# Designing a minibinder against 1-aminocyclopropane-1-carboxylate deaminase

How does a small helical protein grip a surface that mixes opposite charges with nonpolar patches? This site on 1-aminocyclopropane-1-carboxylate deaminase, from Gammaproteobacteria, presents arginines and aspartates alongside histidine, tyrosine, leucine and alanine. A binder must cover the nonpolar surface while compensating any charges it shields from water.

Target sequence: MSSLIHRVFVKRAVTVDILRLDKIHALAPGNKWFKLALNLSAAKAAGAETLLSFGGAFSNHLHALAAIAQDQGLAAVACVRADSGCDLSPTLQDAVAWGMHLHFLSRSDYRRRHDAGFVAELASQYKRPYLIPEGGANLLGAQGCRGIVELIPGRGQDYHAVVLACGTGTTLAGVSAQIADGVQLIGIPVLKAEAYMAADIQRLQLALDHHRANWLLDHRFHGGAYARLSAPLQEFMQGFEARYGIRLDPVYTAKMASAVDCMINKGEFAEGARVLLIHSGGLQGRRGYPQLL

Starting binder, 79 residues: MKKRLKLLKEMFVSAVLEYRDSDDPDIPERQRKRAEEAEKKGEKEKAEFYRKLAKSDKEEAFKIIDELYEEIIKLKEKL

A model of the two together, with the target as the first chain:
């Protein structure tokens, strides 16, 4: 077992291990480095001077981008959907401290972040811009995430299932390309995305030039809204940390781990199943929840 | 067949990205503008696709998107 894969528990004859991506990269922990590495290389090759991206006030993507941009000597701009009159989140405070410029957008303008004309006009305000879409959700982001499978012995062949939380689905799209045959990928959407997330993953799979059907999305566990932390989920996180010594992120990994626990309790995994959780990081986001400090 | 596959992929990507945030009241107008642009370029299939989407709600739009994906996969299997 690699130094990054740990046994978490065995319950009802299901074995659960976890891949600790949260421990890999100091500036871009979790899956963020995998989504950013190829985008950064492409930006440098294109002669970019400004990295432009999108995200919410607690975006792990923007947080990692700000740290990496400072380290690489690149300007960074975050287009943020912000509520007027609110103090900066700890995430955005870090980003600003590292030199990131915040470009606040109205909710209606933020919805246009996929409109090429709007984005081009926005980018024209900055010197030699390079666009990285929200969450790193492009071909290079998905392609980089194939590298996650290199950390799993035998490309995961000894696991019946590999489970990950999904915001954009980019990580799932990349892992789908490389994971061993016979492994079921289970994506746990952390927001209401039943209408579109499968199509968005398929879009990224087509960009990667494959269409493997080795994954599914389980929409039962998003908790009603992005970033919502219910009292039961908080209790689950605290118990998980106390029992196993592993901190979870309230937006992504807590929902994923809670989902797997629920599936096991309901007998949804066969006896003897081996399940791998992907800890995608996001621990900096805990600061947005006073009840977790 | 490669030209057609490229066309269908472009339509699919455009539609997926447009509808992922679901509740934007401006989507029908943007789709009508896309249809007009495609018509000016002589891209009749694209124009009809965007017109159909402009008249669709989110559920209908994703049914159309799903059908397009199946067509893309059929073409890929023939290549």
């Amino acid at each position: 077992m690699s130094s990054l894969i740990h046994r978490v528990f065995v319950k009802r004859a299901v074995t659960v291990d976890i891949l600790r991506l949260d421990k890999i990269h100091a500036l871009a922990p979790g899956n963020k480095w995998f989504k950013l590495a190829l985008n950064l290389s492409a930006a440098k090759a294109a002669g970019a001077e400004t990295l432009l991206s999108f995200g919410g006030a607690f975006s792990n993507h923007l947080h990692a981008l700000a740290a990496i941009a400072q380290d690489q000597g690149l300007a960074a701009v975050a287009c943020v959907r912000a509520d007027s009159g609110c103090d900066l989140s700890p995430t955005l405070q870090d980003a600003v401290a590292w030199g990131m410029h915040l470009h606040f957008l109205s909710r209606s303008d933020y919805r246009r972040r996929h409109d090429a004309g709007f984005v081009a006009e926005l980018a024209s305000q900055y010197k030699r811009p390079y666009l990285i879409p929200e969450g790193g959700a492009n071909l290079l982001g998905a392609q980089g995430c194939r590298g996650i499978v290199e950390l799993i012995p035998g490309r995961g062949q000894d696991y019946h299932a590999v489970v990950l939380a999904c915001g954009t689905g980019t990580t799932l799209a990349g892992v789908s390309a490389q994971i061993a045959d016979g492994v079921q990928l289970i994506g746990i959407p952390v927001l209401k995305a039943e209408a579109y997330m499968a199509a968005d993953i398929q879009r990224l799979q087509l960009a990667l030039d494959h269409h493997r059907a080795n994954w599914l999305l389980d929409h039962r566990f998003h908790g009603g809204a992005y970033a919502r932390l219910s009292a039961p989920l908080q209790e689950f996180m605290q118990g998980f940390e106390a029992r196993y010594g592993i901190r979870l992120d309230p937006v992504y990994t807590a929902k994923m781990a809670s989902a797997v626990d629920c599936m096991i309790n309901k007998g949804e995994f066969a006896e003897g199943a081996r399940v791998l959780l992907i800890h995608s990081g996001g621990l900096q986001g805990r600061r947005g929840y006073p009840q977790l400090l | 067949m490669k030209k057609r596959l490229k066309l269908l992929k472009e339509m699919f990507v455009s539609a997926v990205l447009e509808y992922r945030d679901s509740d934007d009241p401006d989507i029908p107008e943007r789709q009508r503008k896309r249809a007009e642009e495609a018509e000016k370029k002589g891209e009749k299939e694209k124009a009809e696709f965007y017109r159909k989407l402009a008249k669709s709600d989110k559920e209908e739009a994703f049914k159309i998107i799903d059908e397009l994906y199946e067509e893309i996969i059929k073409l890929k299997e023939k290549l």

The binder meets the site mainly through helix 1, the following loop and helix 4. Each candidate is compared with the baseline, the best design so far. All structures, and all judgments of whether binding rises, falls or holds, come from computation rather than measurement.

## K76->R

Binder K76, in helix 4, forms a salt bridge with target D209. The K76->R substitution is predicted to leave affinity about the same.

Arginine keeps the bridge, suggesting that either positive side chain serves. Elsewhere, binder D23 gains a bridge to target R111, while binder L17 loses contact with target H114. The baseline keeps lysine.

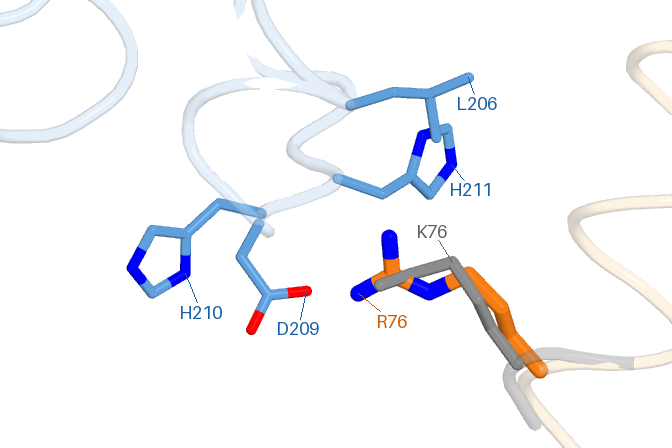
K76->R near target D209 and H211, with the old side chain gray, the new one orange and target residues blue. The close-ups each come from a single predicted structure, whose polar contacts are dashed; a bond that most other predictions lack is treated as absent in the text.

## I73->Q

Binder I73, in helix 4, packs against target H211. In the presence of I73->Q, predicted binding is greatly diminished.

No reliable binding pose emerges, so there are no new contacts to inspect. A polar amide may be a poor replacement for branched hydrocarbon against the histidine ring. I73 stays.

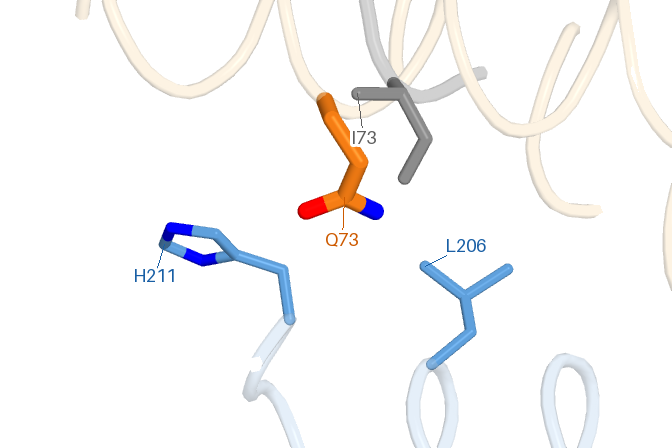
I73->Q beside target L206 and H211.

## L17->Q and R20->Y

In binder helix 1, L17 rests on target H114 and R203. Binder R20 bridges to target D200 and packs against H114 and Y196, though it lies near the like charges of R113 and R203. If the binder takes on L17->Q and R20->Y, its predicted engagement is severely impaired.

The placement of this candidate is uncertain. Losing either leucine's nonpolar surface or arginine's charge could be responsible, and neither substitution is kept.

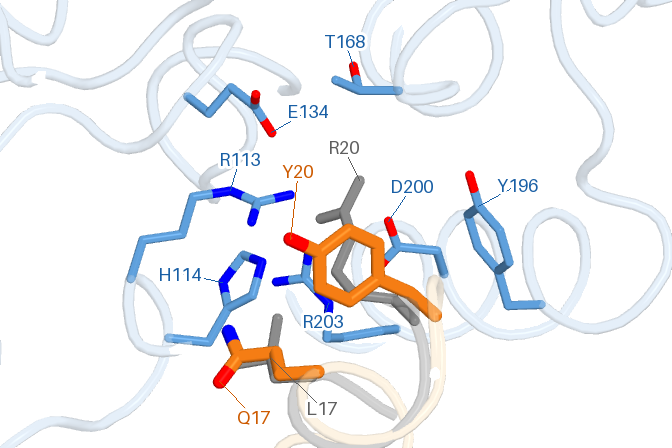
L17->Q and R20->Y overlaid on the baseline pose, near target H114, Y196, D200 and R203.

## D21->K

Binder D21, in the loop after helix 1, forms a salt bridge with target R113. If D21->K is engineered in, the target is expected to find the binder a looser partner.

The modelled complex has no dependable arrangement. Reversing the charge plausibly turns attraction into repulsion beside the target's arginines. The baseline retains aspartate.

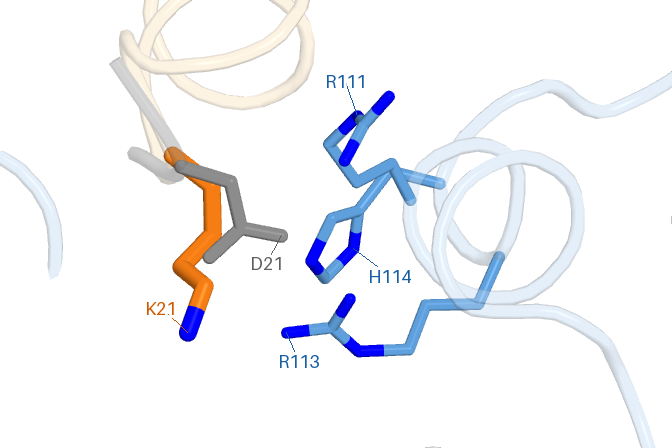
D21->K near target R111, R113 and H114.

## R20->L and D24->N

Binder R20 pairs with target D200, and binder loop residue D24 lies against target R111. The computed effect of R20->L with D24->N is strongly detrimental.

No trustworthy pose results. Both substitutions remove a charge near an oppositely charged target residue, so either could contribute. Both are discarded.

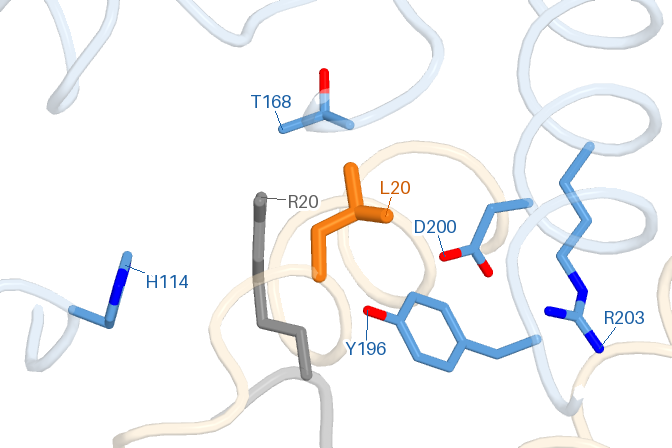
R20->L near target Y196, D200 and R203.

## F12->L

Binder F12, in helix 1, covers target Q202, R203 and L206. Binding is modelled for F12->L, which hurts it badly.

The binder no longer settles convincingly on the target. Since leucine is also nonpolar, hydrophobicity alone seems insufficient: a broad, flat ring may be needed to span these helical residues. F12 remains.

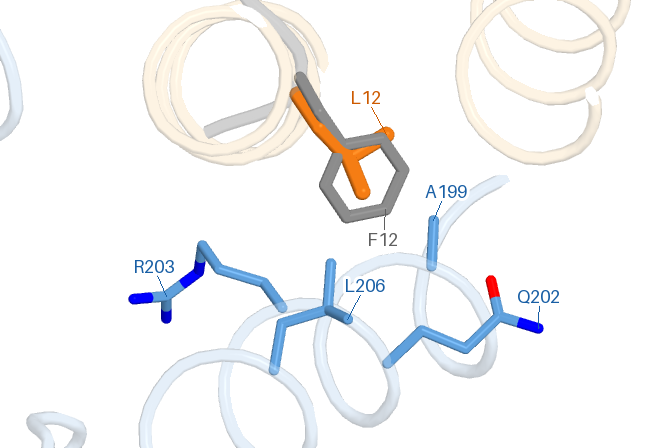
F12->L overlaid on the baseline pose, beside target Q202, R203 and L206.

## R30->Q

Binder R30, in helix 2, sits near the like charge of target R112. The R30->Q substitution is predicted to spare affinity without improving it.

Glutamine makes no persistent target contact. Binder D21 gains a hydrogen bond to target H114, while binder D24 slips off target R111. Any repulsion relieved is probably weak, as is common between exposed, flexible side chains. The baseline is unchanged.

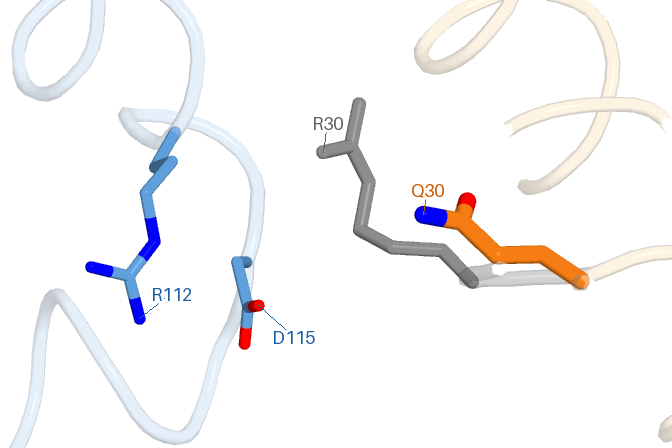
R30->Q near target R112 and D115.

## D21->Y and I73->T

Binder D21 pairs with target R113, and binder I73 contacts target H211. With D21->Y and I73->T present, modelled binding appears sharply diminished.

The pose is unresolved. Tyrosine removes the negative charge, and threonine offers less nonpolar surface. Each position has already suffered from a single substitution, so both may contribute. Neither change carries forward.

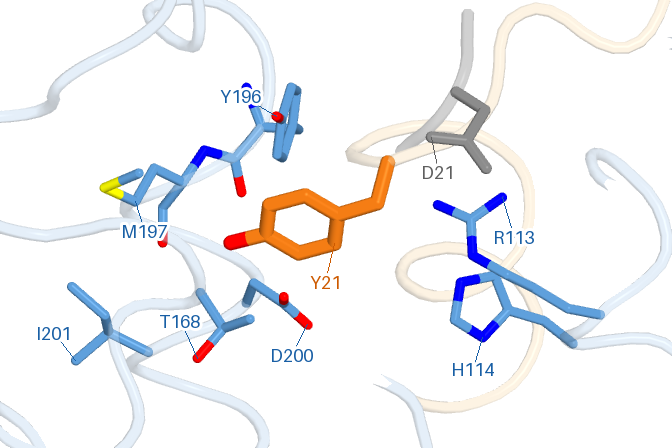
D21->Y overlaid on the baseline pose, near target R113, H114 and Y196.

## R20->W and F62->I

Binder R20 bridges to target D200, while F62, in binder helix 4, packs against target A195, Y196 and A199. If the binder takes on R20->W and F62->I, its engagement is predicted to be heavily impaired.

No credible complex emerges. Tryptophan cannot form a salt bridge, and isoleucine lacks a ring to lay against the target tyrosine, but their effects cannot be separated. The baseline stands.

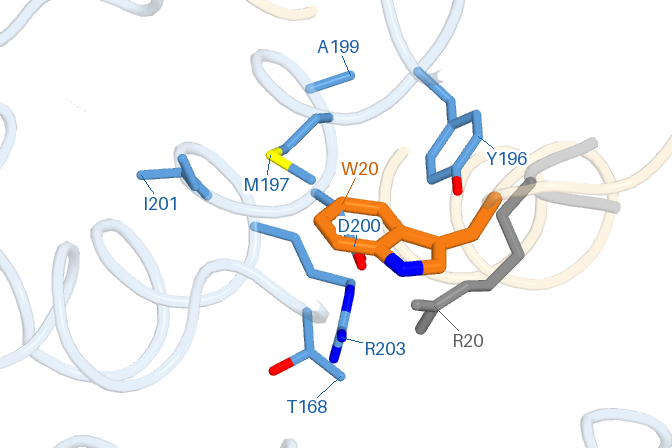
R20->W overlaid on the baseline pose, near target Y196, D200 and R203.

## R20->N and Y69->L

Binder R20 reaches target D200, and Y69, in binder helix 4, lies across target Q202 and L206. With R20->N and Y69->L engineered in, the target is expected to find a far looser partner.

The binding geometry is again uncertain. Asparagine is short and neutral, and leucine offers less surface than tyrosine. Either might weaken the fit, and both are dropped.

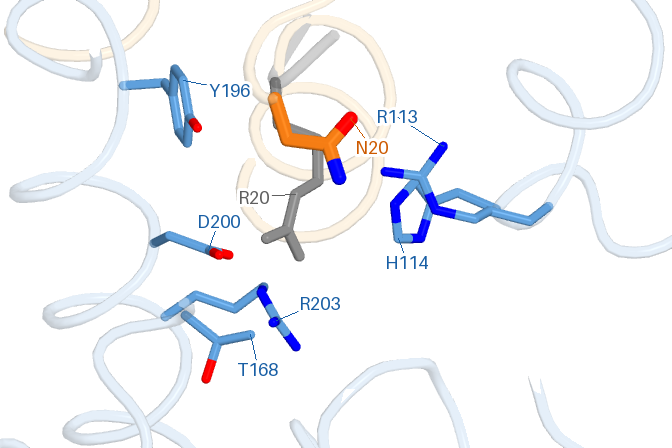
R20->N overlaid on the baseline pose, near target R113, D200 and R203.

## R20->Y and F62->E

Binder R20 and F62 both contact target Y196, with R20 also bridging to D200. The predicted effect of R20->Y with F62->E is highly unfavorable.

This candidate lacks a reliable pose and is set aside. Glutamate would put charge against a largely nonpolar patch. Every R20 replacement also removes the charge paired with target D200, a plausible shared cause, although each comes with a second substitution.

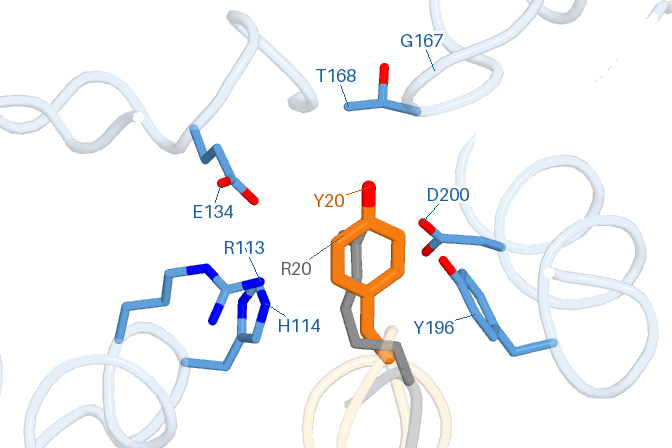
R20->Y overlaid on the baseline pose, near target H114, Y196 and D200.

## K58->R

Binder K58, in helix 4, only grazes target A195 and Y196. Binding is computed for K58->R, which helps it greatly.

Arginine makes the same faint contact, and binder R30 is no longer close to target R112. These contacts do not explain so large a gain, especially as removing the R30 charge changed little. This candidate becomes the baseline.

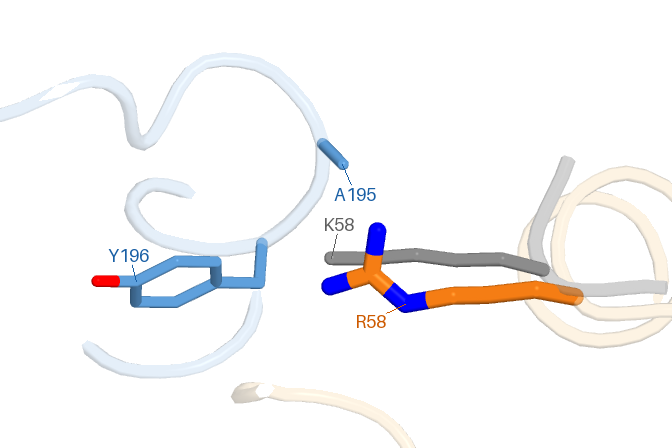
K58->R beside target A195 and Y196.

## V13->I and D24->S

Binder V13, in helix 1, packs against target R203, and binder D24 now only brushes target R111. The V13->I and D24->S substitutions together compromise predicted affinity.

Isoleucine still contacts target R203, while serine has no lasting partner. Binder K9 gains a bridge to target D209 and binder K76 packs against target H211, evidently without compensating. Extra bulk at position 13 or lost charge at position 24 may be the cost. Neither substitution is retained.

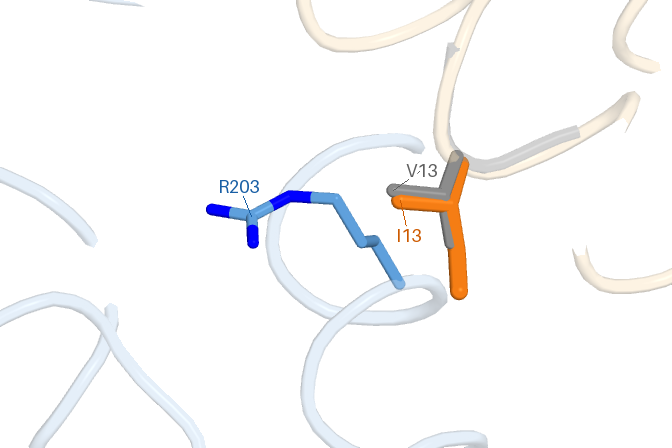
V13->I against target R203.

## K9->F and F62->M

Binder K9, in helix 1, lightly touches target L206 and D209, and binder F62 rests on target A195 and Y196. In the presence of K9->F and F62->M, predicted binding is much diminished.

No pose can be trusted. Position 9 loses a positive charge near the target aspartate, and position 62 trades a rigid ring for a flexible chain. Either could matter, and the baseline keeps both original residues.

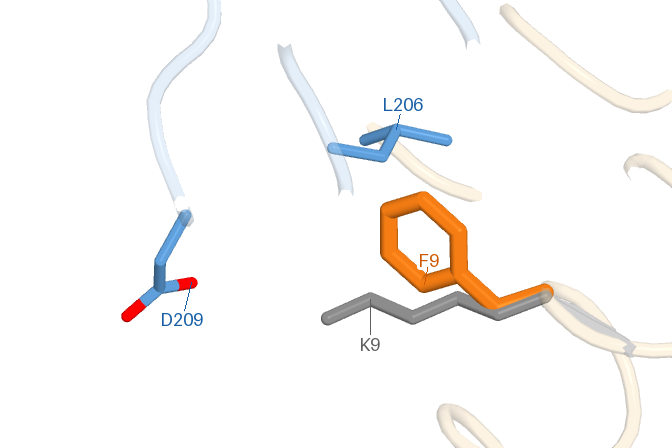
K9->F overlaid on the baseline pose, near target L206 and D209.

## V13->A and R58->H

Binder V13 contacts target R203, and binder R58 skims target A195 and Y196. If the binder takes on V13->A and R58->H, its predicted engagement is enhanced.

Alanine still packs against target R203, while histidine makes no steady target contact. Binder K9 and D23 gain salt bridges to target D209 and R111, respectively, and binder R20 leaves target H114. A smaller residue at position 13 may let the helix seat better, but neither substitution can be credited alone. Both carry forward.

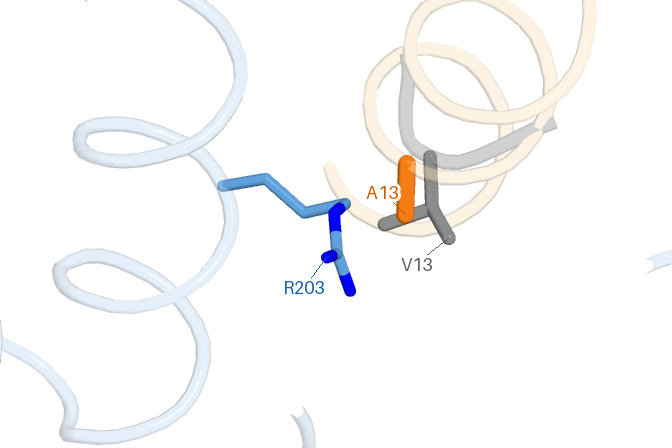
V13->A against target R203.

## What this target wants from a binder

The best design carries V13->A and K58->H, the latter reached through arginine. It has a confidently modelled interface and is predicted to bind far better than the start.

Final binder: MKKRLKLLKEMFASAVLEYRDSDDPDIPERQRKRAEEAEKKGEKEKAEFYRKLAKSDHEEAFKIIDELYEEIIKLKEKL

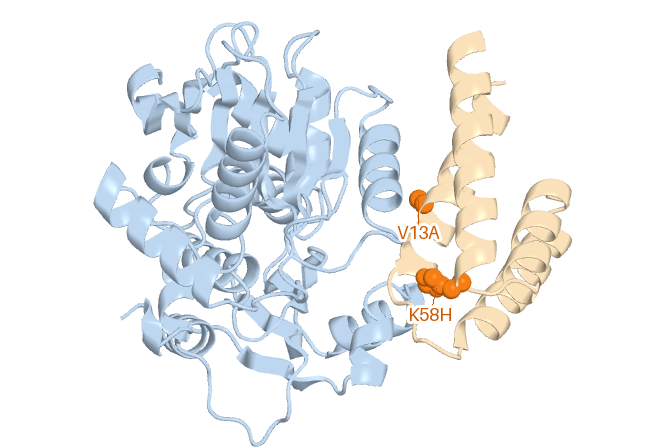
The final complex, with the target pale blue, the binder pale orange and side chains that differ from the start as orange spheres.

The predictions favor a nonpolar contact surface with well-placed charges. Single substitutions support an aromatic ring at binder position 12, over target Q202, R203 and L206, and a hydrophobic residue at 73, against target H211. Binder V16, L17, F62, Y69 and I72 complete the packing, though none is tested alone. Alanine suits position 13 alongside histidine at 58, whose role remains unexplained.

Among the charges, the predictions favor an acidic residue at binder position 21, facing target R113, with binder D23 and D24 near target R111. Target D209 pairs with binder K9 and with either lysine or arginine at binder position 76. Binder R20, bridging to target D200, appears worth keeping despite its positive neighbors.

The changes to avoid, on these predictions, are reversing the charge at binder position 21, shrinking the ring at 12 to leucine and making 73 polar. Replacing binder R20 or F62 also looks risky, although that evidence comes only from paired substitutions.